# Swapping nanobody side chains against a monooxygenase

The target was antibiotic biosynthesis monooxygenase from Pseudomonadota.

Target sequence: MGALASMGATPRSATGWGKTMIVVQGWVHVHEGDREKLREAARVLVEETRKERGNLAYAFAEDFNDPGLFHIVERWADEEAVAAHMLSPAIAAFLPQLSALREVRLRIARYDTPEERVLMEL

Starting nanobody, numbered sequentially along the chain: DVQLQESGGGSVQAGGSLTLSCTASGLVSRLFAEGWYRQAPGKERELIATIYSDGYKFYKDSVQGRFIITRDNTGDNTKSTVTLQMNRLKPEDTAVYYCNTRTEDSSTLTWGQGTRVTVSS

All structures and binding changes here were computed by a model, not measured.

## 1. Position 56

Swapping Y to S at position 56, in the binder's CDR2, was predicted to improve binding. The tyrosine had rested against target E79, whereas serine made no lasting contact. Removing a bulky ring beside a charged group may have helped, but the contacts alone did not explain the gain. This variant became the reference, the design on which further swaps were made and judged.

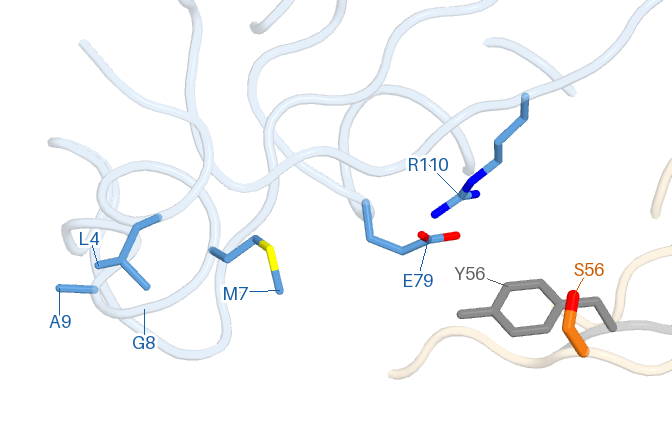
Y to S at position 56 near target E79, with the old side chain gray, the new one orange and target residues blue. In every panel, a dashed line is a polar contact in that particular model; only those that persist from model to model count as bonds in the text.

## 2. Position 58

With F to S at position 58, also in CDR2, the variant was predicted to bind far worse. The phenylalanine had lain across target E79, E80 and A83, and without it the model could not place the binder confidently. The ring probably covered the alanine and the nonpolar stems of the glutamates, a surface serine was too small to span. F58 stayed.

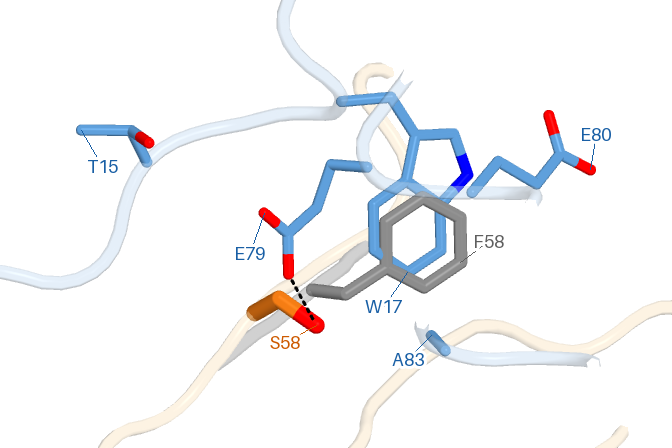
F to S at position 58, with target E79, E80 and A83.

## 3. Position 102

In CDR3, R to L at position 102 left predicted binding about the same. Arginine had touched target A92, while leucine also reached I91 and L95. Elsewhere, binder F32 lost target M86 and binder T50 lost target A83, so the gains and losses may have cancelled. The swap was not kept.

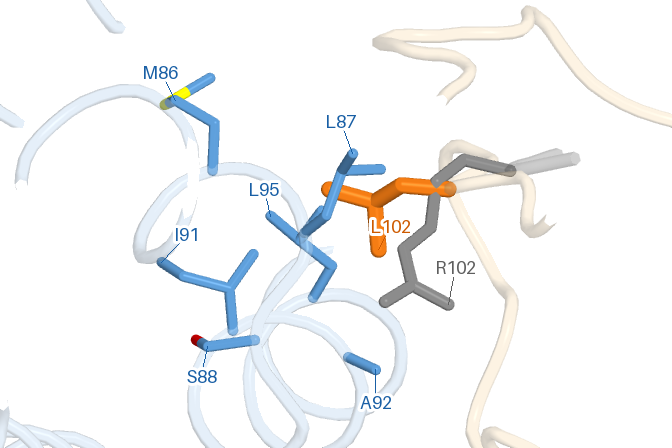
R to L at position 102, among target L87, I91, A92 and L95.

## 4. Positions 104 and 105

Two CDR3 swaps, E to F at position 104 and D to S at position 105, together gave better predicted binding. Neither acidic residue had held a steady contact. The new phenylalanine settled against target L98, S99 and L106, and the serine grazed S99, although binder T50 lost target A83. Covering target leucines with a ring was a plausible benefit, but so was shedding negative charge, and neither swap was isolated here. Both entered the reference.

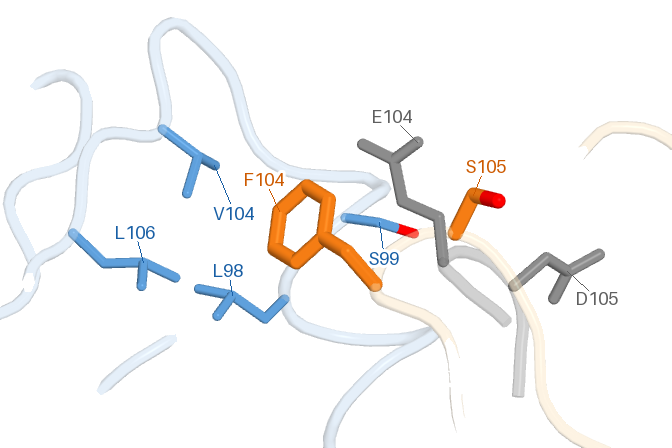
E to F at position 104 and D to S at position 105 near target L98, S99 and L106, with the old binder laid onto the new pose.

## 5. Positions 52, 107 and 109

A variant combining Y to S at position 52 in CDR2 with S to G at position 107 and L to P at position 109 in CDR3 was predicted to bind better. Binder Y52 had hydrogen-bonded to target E79 and the A83 backbone while leaning on A83 and M86. Serine kept only the M86 contact.

Position 107 shifted its light touch from target A92 to P96, and proline gave up the leucine's contact with A92. Binder T108 picked up A92 and T50 regained target A83, while binder L47 lost target L87. Glycine and proline may have reshaped the loop, though no single swap could be credited. All three were carried forward.

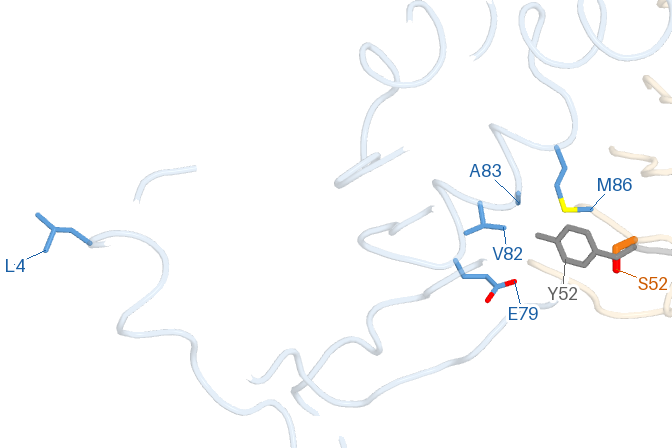
Y to S at position 52, with target E79, A83 and M86.

## 6. Positions 50, 58 and 100

The combination of T to Y at position 50 and F to K at position 58 in CDR2, plus N to I at position 100 in CDR3, made predicted binding far worse. In the reference, T50 had met target A83, F58 had covered E79, E80 and A83, and N100 had brushed L87. The variant had no reliable pose. Lysine might seem a natural partner for the glutamates, but losing the ring, crowding from the other swaps, or both probably outweighed any attraction. None was kept.

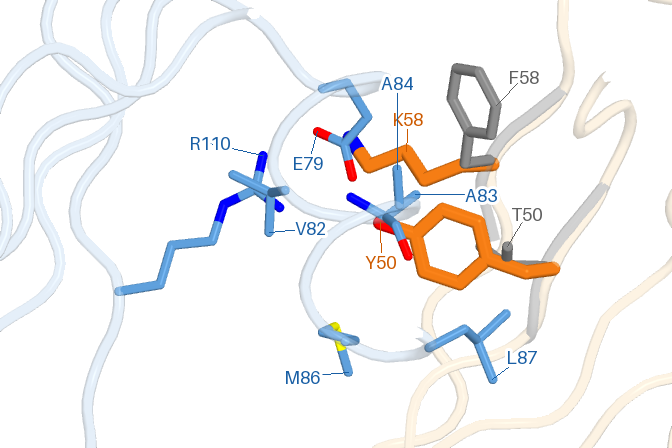
F to K at position 58 and T to Y at position 50 near target E79, A83 and L87, with the variant laid onto the earlier design's pose.

## 7. Position 104

After F to V at position 104, the nanobody was predicted to bind worse. By now this CDR3 phenylalanine only skimmed target L95 and S99. Valine skimmed those and P96, and binder T108 lost target A92. The shorter side chain may have supported the loop less well, although such faint contacts were weak evidence. The reference retained F104.

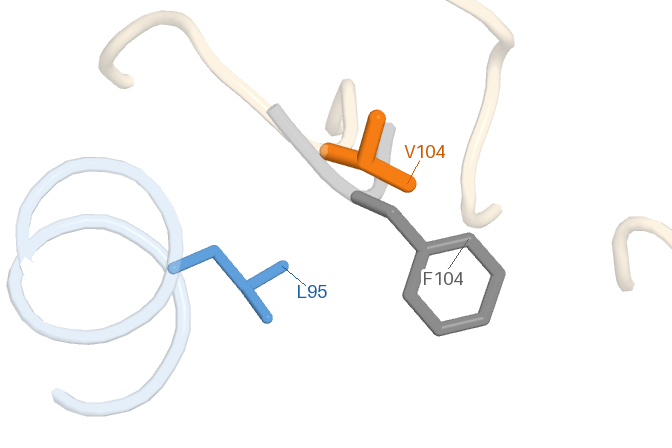
F to V at position 104, beside target L95.

## 8. Position 102

Changing R to V at position 102 produced a variant predicted to bind far better. Arginine had contacted target L87 and A92 and hydrogen-bonded to the L87 backbone. Valine kept both neighbors without that bond. Further along CDR3, F104 closed onto target L95 and P109 onto target P89 and A92, while binder S52 and T108 lost their contacts with target M86 and A92, respectively.

A compact nonpolar residue probably let the loop sit more snugly on this helical surface. Leucine had brought no gain in an earlier background, suggesting that size mattered as well as removing the charge. This became the reference.

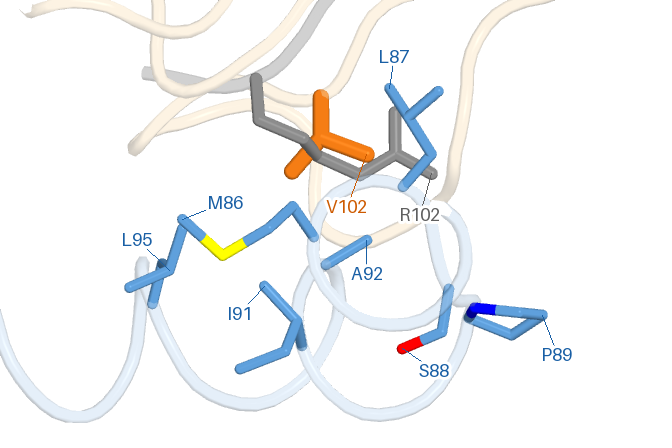
R to V at position 102, among target L87, P89, A92 and L95.

## 9. Position 109

The swap of P to L at position 109 restored the starting CDR3 residue and worsened predicted binding. Both side chains lay against target P89 and A92, so the contacts did not account for the difference. Proline's restricted backbone may have held the loop in a suitable shape. P109 remained.

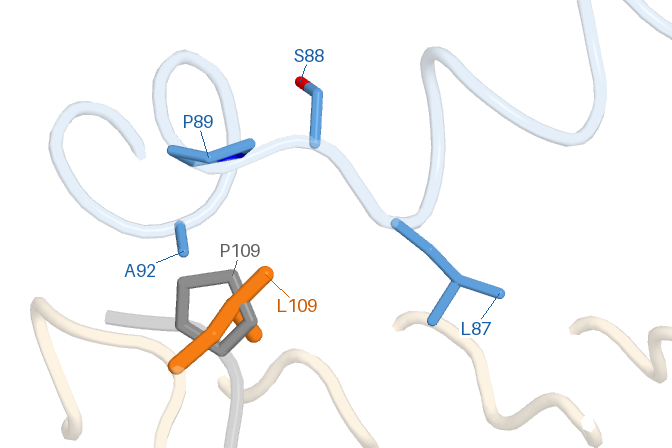
P to L at position 109, facing target P89 and A92.

## 10. Position 104

With I replacing F in the swap of F to I at position 104, predicted binding hardly moved. Isoleucine rested on target L95 just as phenylalanine had, suggesting that a sizeable nonpolar side chain could serve here without being aromatic. The reference was unchanged.

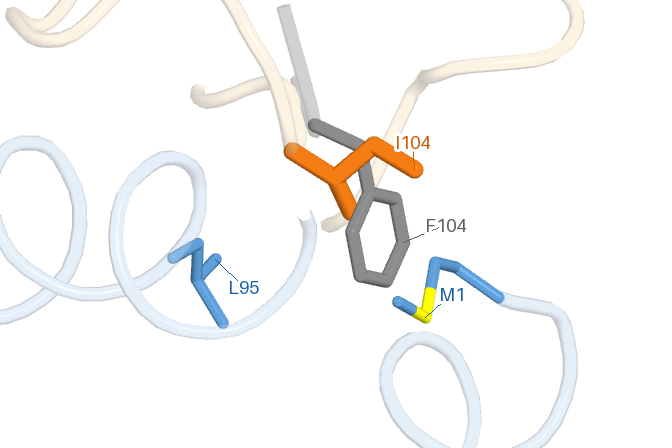
F to I at position 104 near target L95, with the old binder laid onto the new pose.

## 11. Positions 50 and 104

Pairing T to Q at position 50 with F to H at position 104 gave a variant predicted to bind about as well as the reference. In CDR2, glutamine kept threonine's contact with target L87 and added A83. In CDR3, histidine traded firm contact with target L95 for glancing ones with L95, P96 and S99. The effects may have offset each other, or both may have been small. Neither swap was adopted.

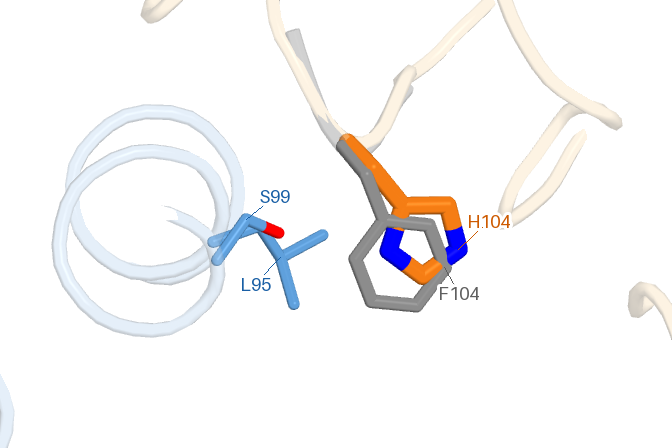
F to H at position 104, with target L95 and S99.

## 12. Position 105

Swapping S to M at position 105 in CDR3 made no clear difference to predicted binding. Both residues only grazed target P96, so the longer, greasier side chain apparently found nothing more to cover. Serine stayed.

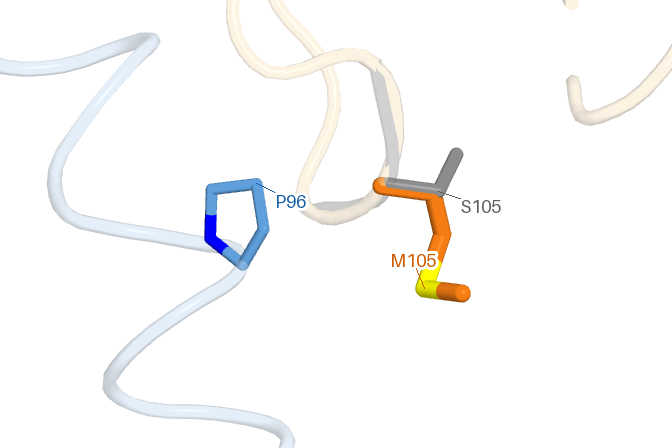
S to M at position 105, beside target P96.

## 13. Position 100

The variant with N to Y at position 100 in CDR3 was predicted to bind far worse. Asparagine had only just reached target L87, whereas tyrosine pressed against it. That closer contact did not itself explain the loss, but L87 already had binder residues such as T50 and V102 around it, and a large ring may have crowded them. The swap was dropped.

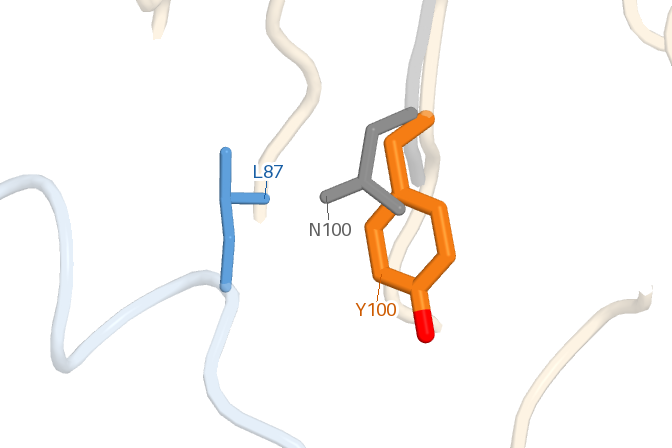
N to Y at position 100, beside target L87.

## 14. Positions 58 and 102

Together, F to N at position 58 and V to L at position 102 led to much worse predicted binding. In CDR2, asparagine touched and hydrogen-bonded to target E79 but lost the ring's contacts with E80 and A83. In CDR3, leucine kept target L87 and A92, yet binder P109 came away from target P89 and A92. Either swap could have contributed, though the result fitted the other losses of F58. The reference stood.

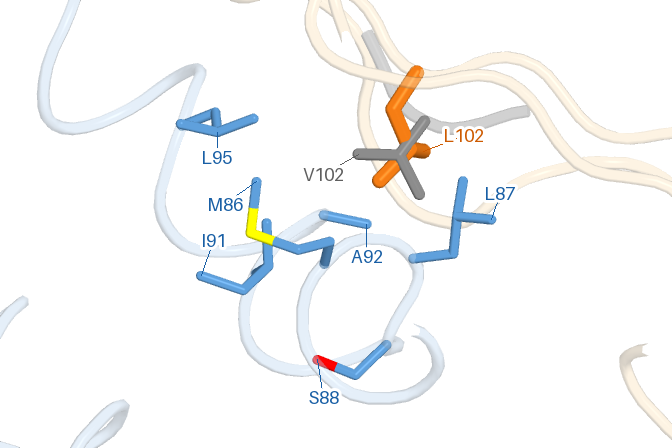
V to L at position 102, with target L87 and A92.

## 15. Position 105

With S to Y at position 105, predicted binding was essentially unchanged. Tyrosine, like serine and methionine, made only passing contact with target P96. This CDR3 position seemed to lie at the rim of the interface, where size mattered little. S105 was retained.

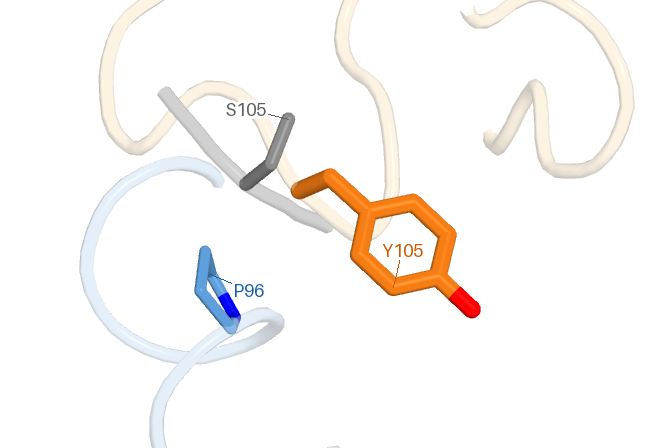
S to Y at position 105, near target P96.

## 16. Position 102

Going from V to S at position 102 was predicted to make binding worse. Serine stayed against target L87 and formed a hydrogen bond to the M86 backbone, but lost A92. Binder S52 also regained target M86. The new polar bond apparently did not repay the lost nonpolar contact, perhaps because it merely replaced a bond to water. Valine was kept.

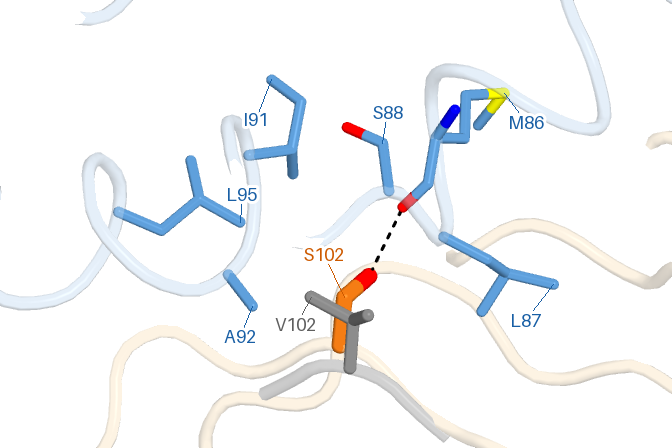
V to S at position 102, with target M86, L87 and A92.

## 17. Positions 102 and 107

Carrying V to I at position 102 and G to L at position 107, both in CDR3, this variant was predicted to bind worse. Isoleucine preserved the contacts with target L87 and A92. Glycine, however, had made a backbone-to-backbone hydrogen bond with target A93, whereas leucine found no stable contact, and binder P109 lost target P89. Added bulk at either position, or the loss of glycine's backbone freedom, may have displaced the loop. Neither swap was kept.

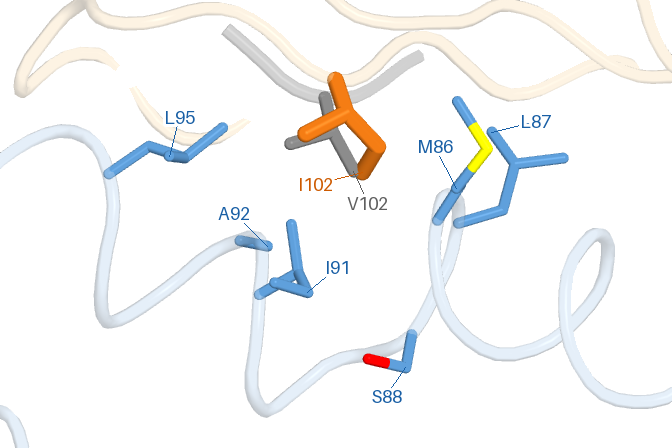
V to I at position 102, among target L87, I91 and A92.

## The resulting design and what the target wants

The best design was variant 8, which had a confidently modelled interface and was predicted to bind far better than the start. Its changed residues were S52, S56, V102, F104, S105, G107 and P109.

Final sequence: DVQLQESGGGSVQAGGSLTLSCTASGLVSRLFAEGWYRQAPGKERELIATISSDGSKFYKDSVQGRFIITRDNTGDNTKSTVTLQMNRLKPEDTAVYYCNTVTFSSGTPTWGQGTRVTVSS

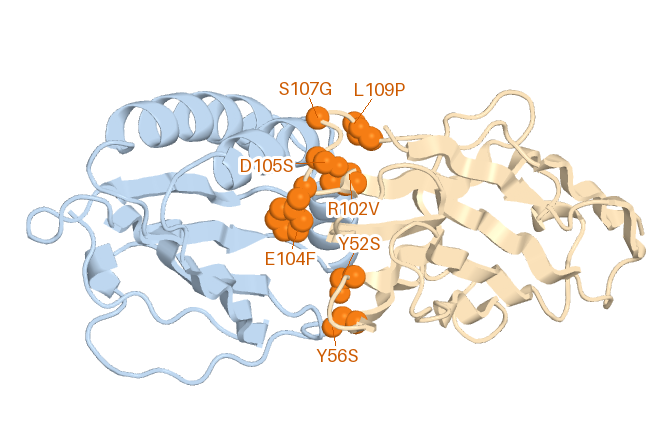
The whole final complex, with the target pale blue, the binder pale orange and side chains that differ from the start as orange spheres.

The predictions favored a close, mostly nonpolar fit along the target's largely helical stretch from E79 to S99. At one end, binder F58 covered target E79, E80 and A83, while framework K60 formed a salt bridge with E80 and framework L47 met A83 and A84. In the middle, binder A33, Y37, T50 and V102 surrounded target L87, and binder F32 lay against target M86, I91 and L95. Binder positions 32, 33, 37, 47 and 60 were never varied, so their preferences remained untested.

Among the binder positions explored, the model favored an aromatic ring at 58, compact nonpolar valine at 102, a larger hydrophobe such as phenylalanine or isoleucine at 104, and proline at 109 against target P89 and A92. Glycine at 107 offered a backbone bond to target A93, although it was never swapped alone. Serine sufficed at 52 and was preferred to tyrosine at 56, and 105 tolerated very different sizes.

The predictions argued against a bulky ring at 100, serine or arginine at 102, valine at 104 and leucine at 109, and every variant with a polar replacement for F58 fared far worse. Overall, they favored side chains sized to fit the surface over extra hydrogen bonds.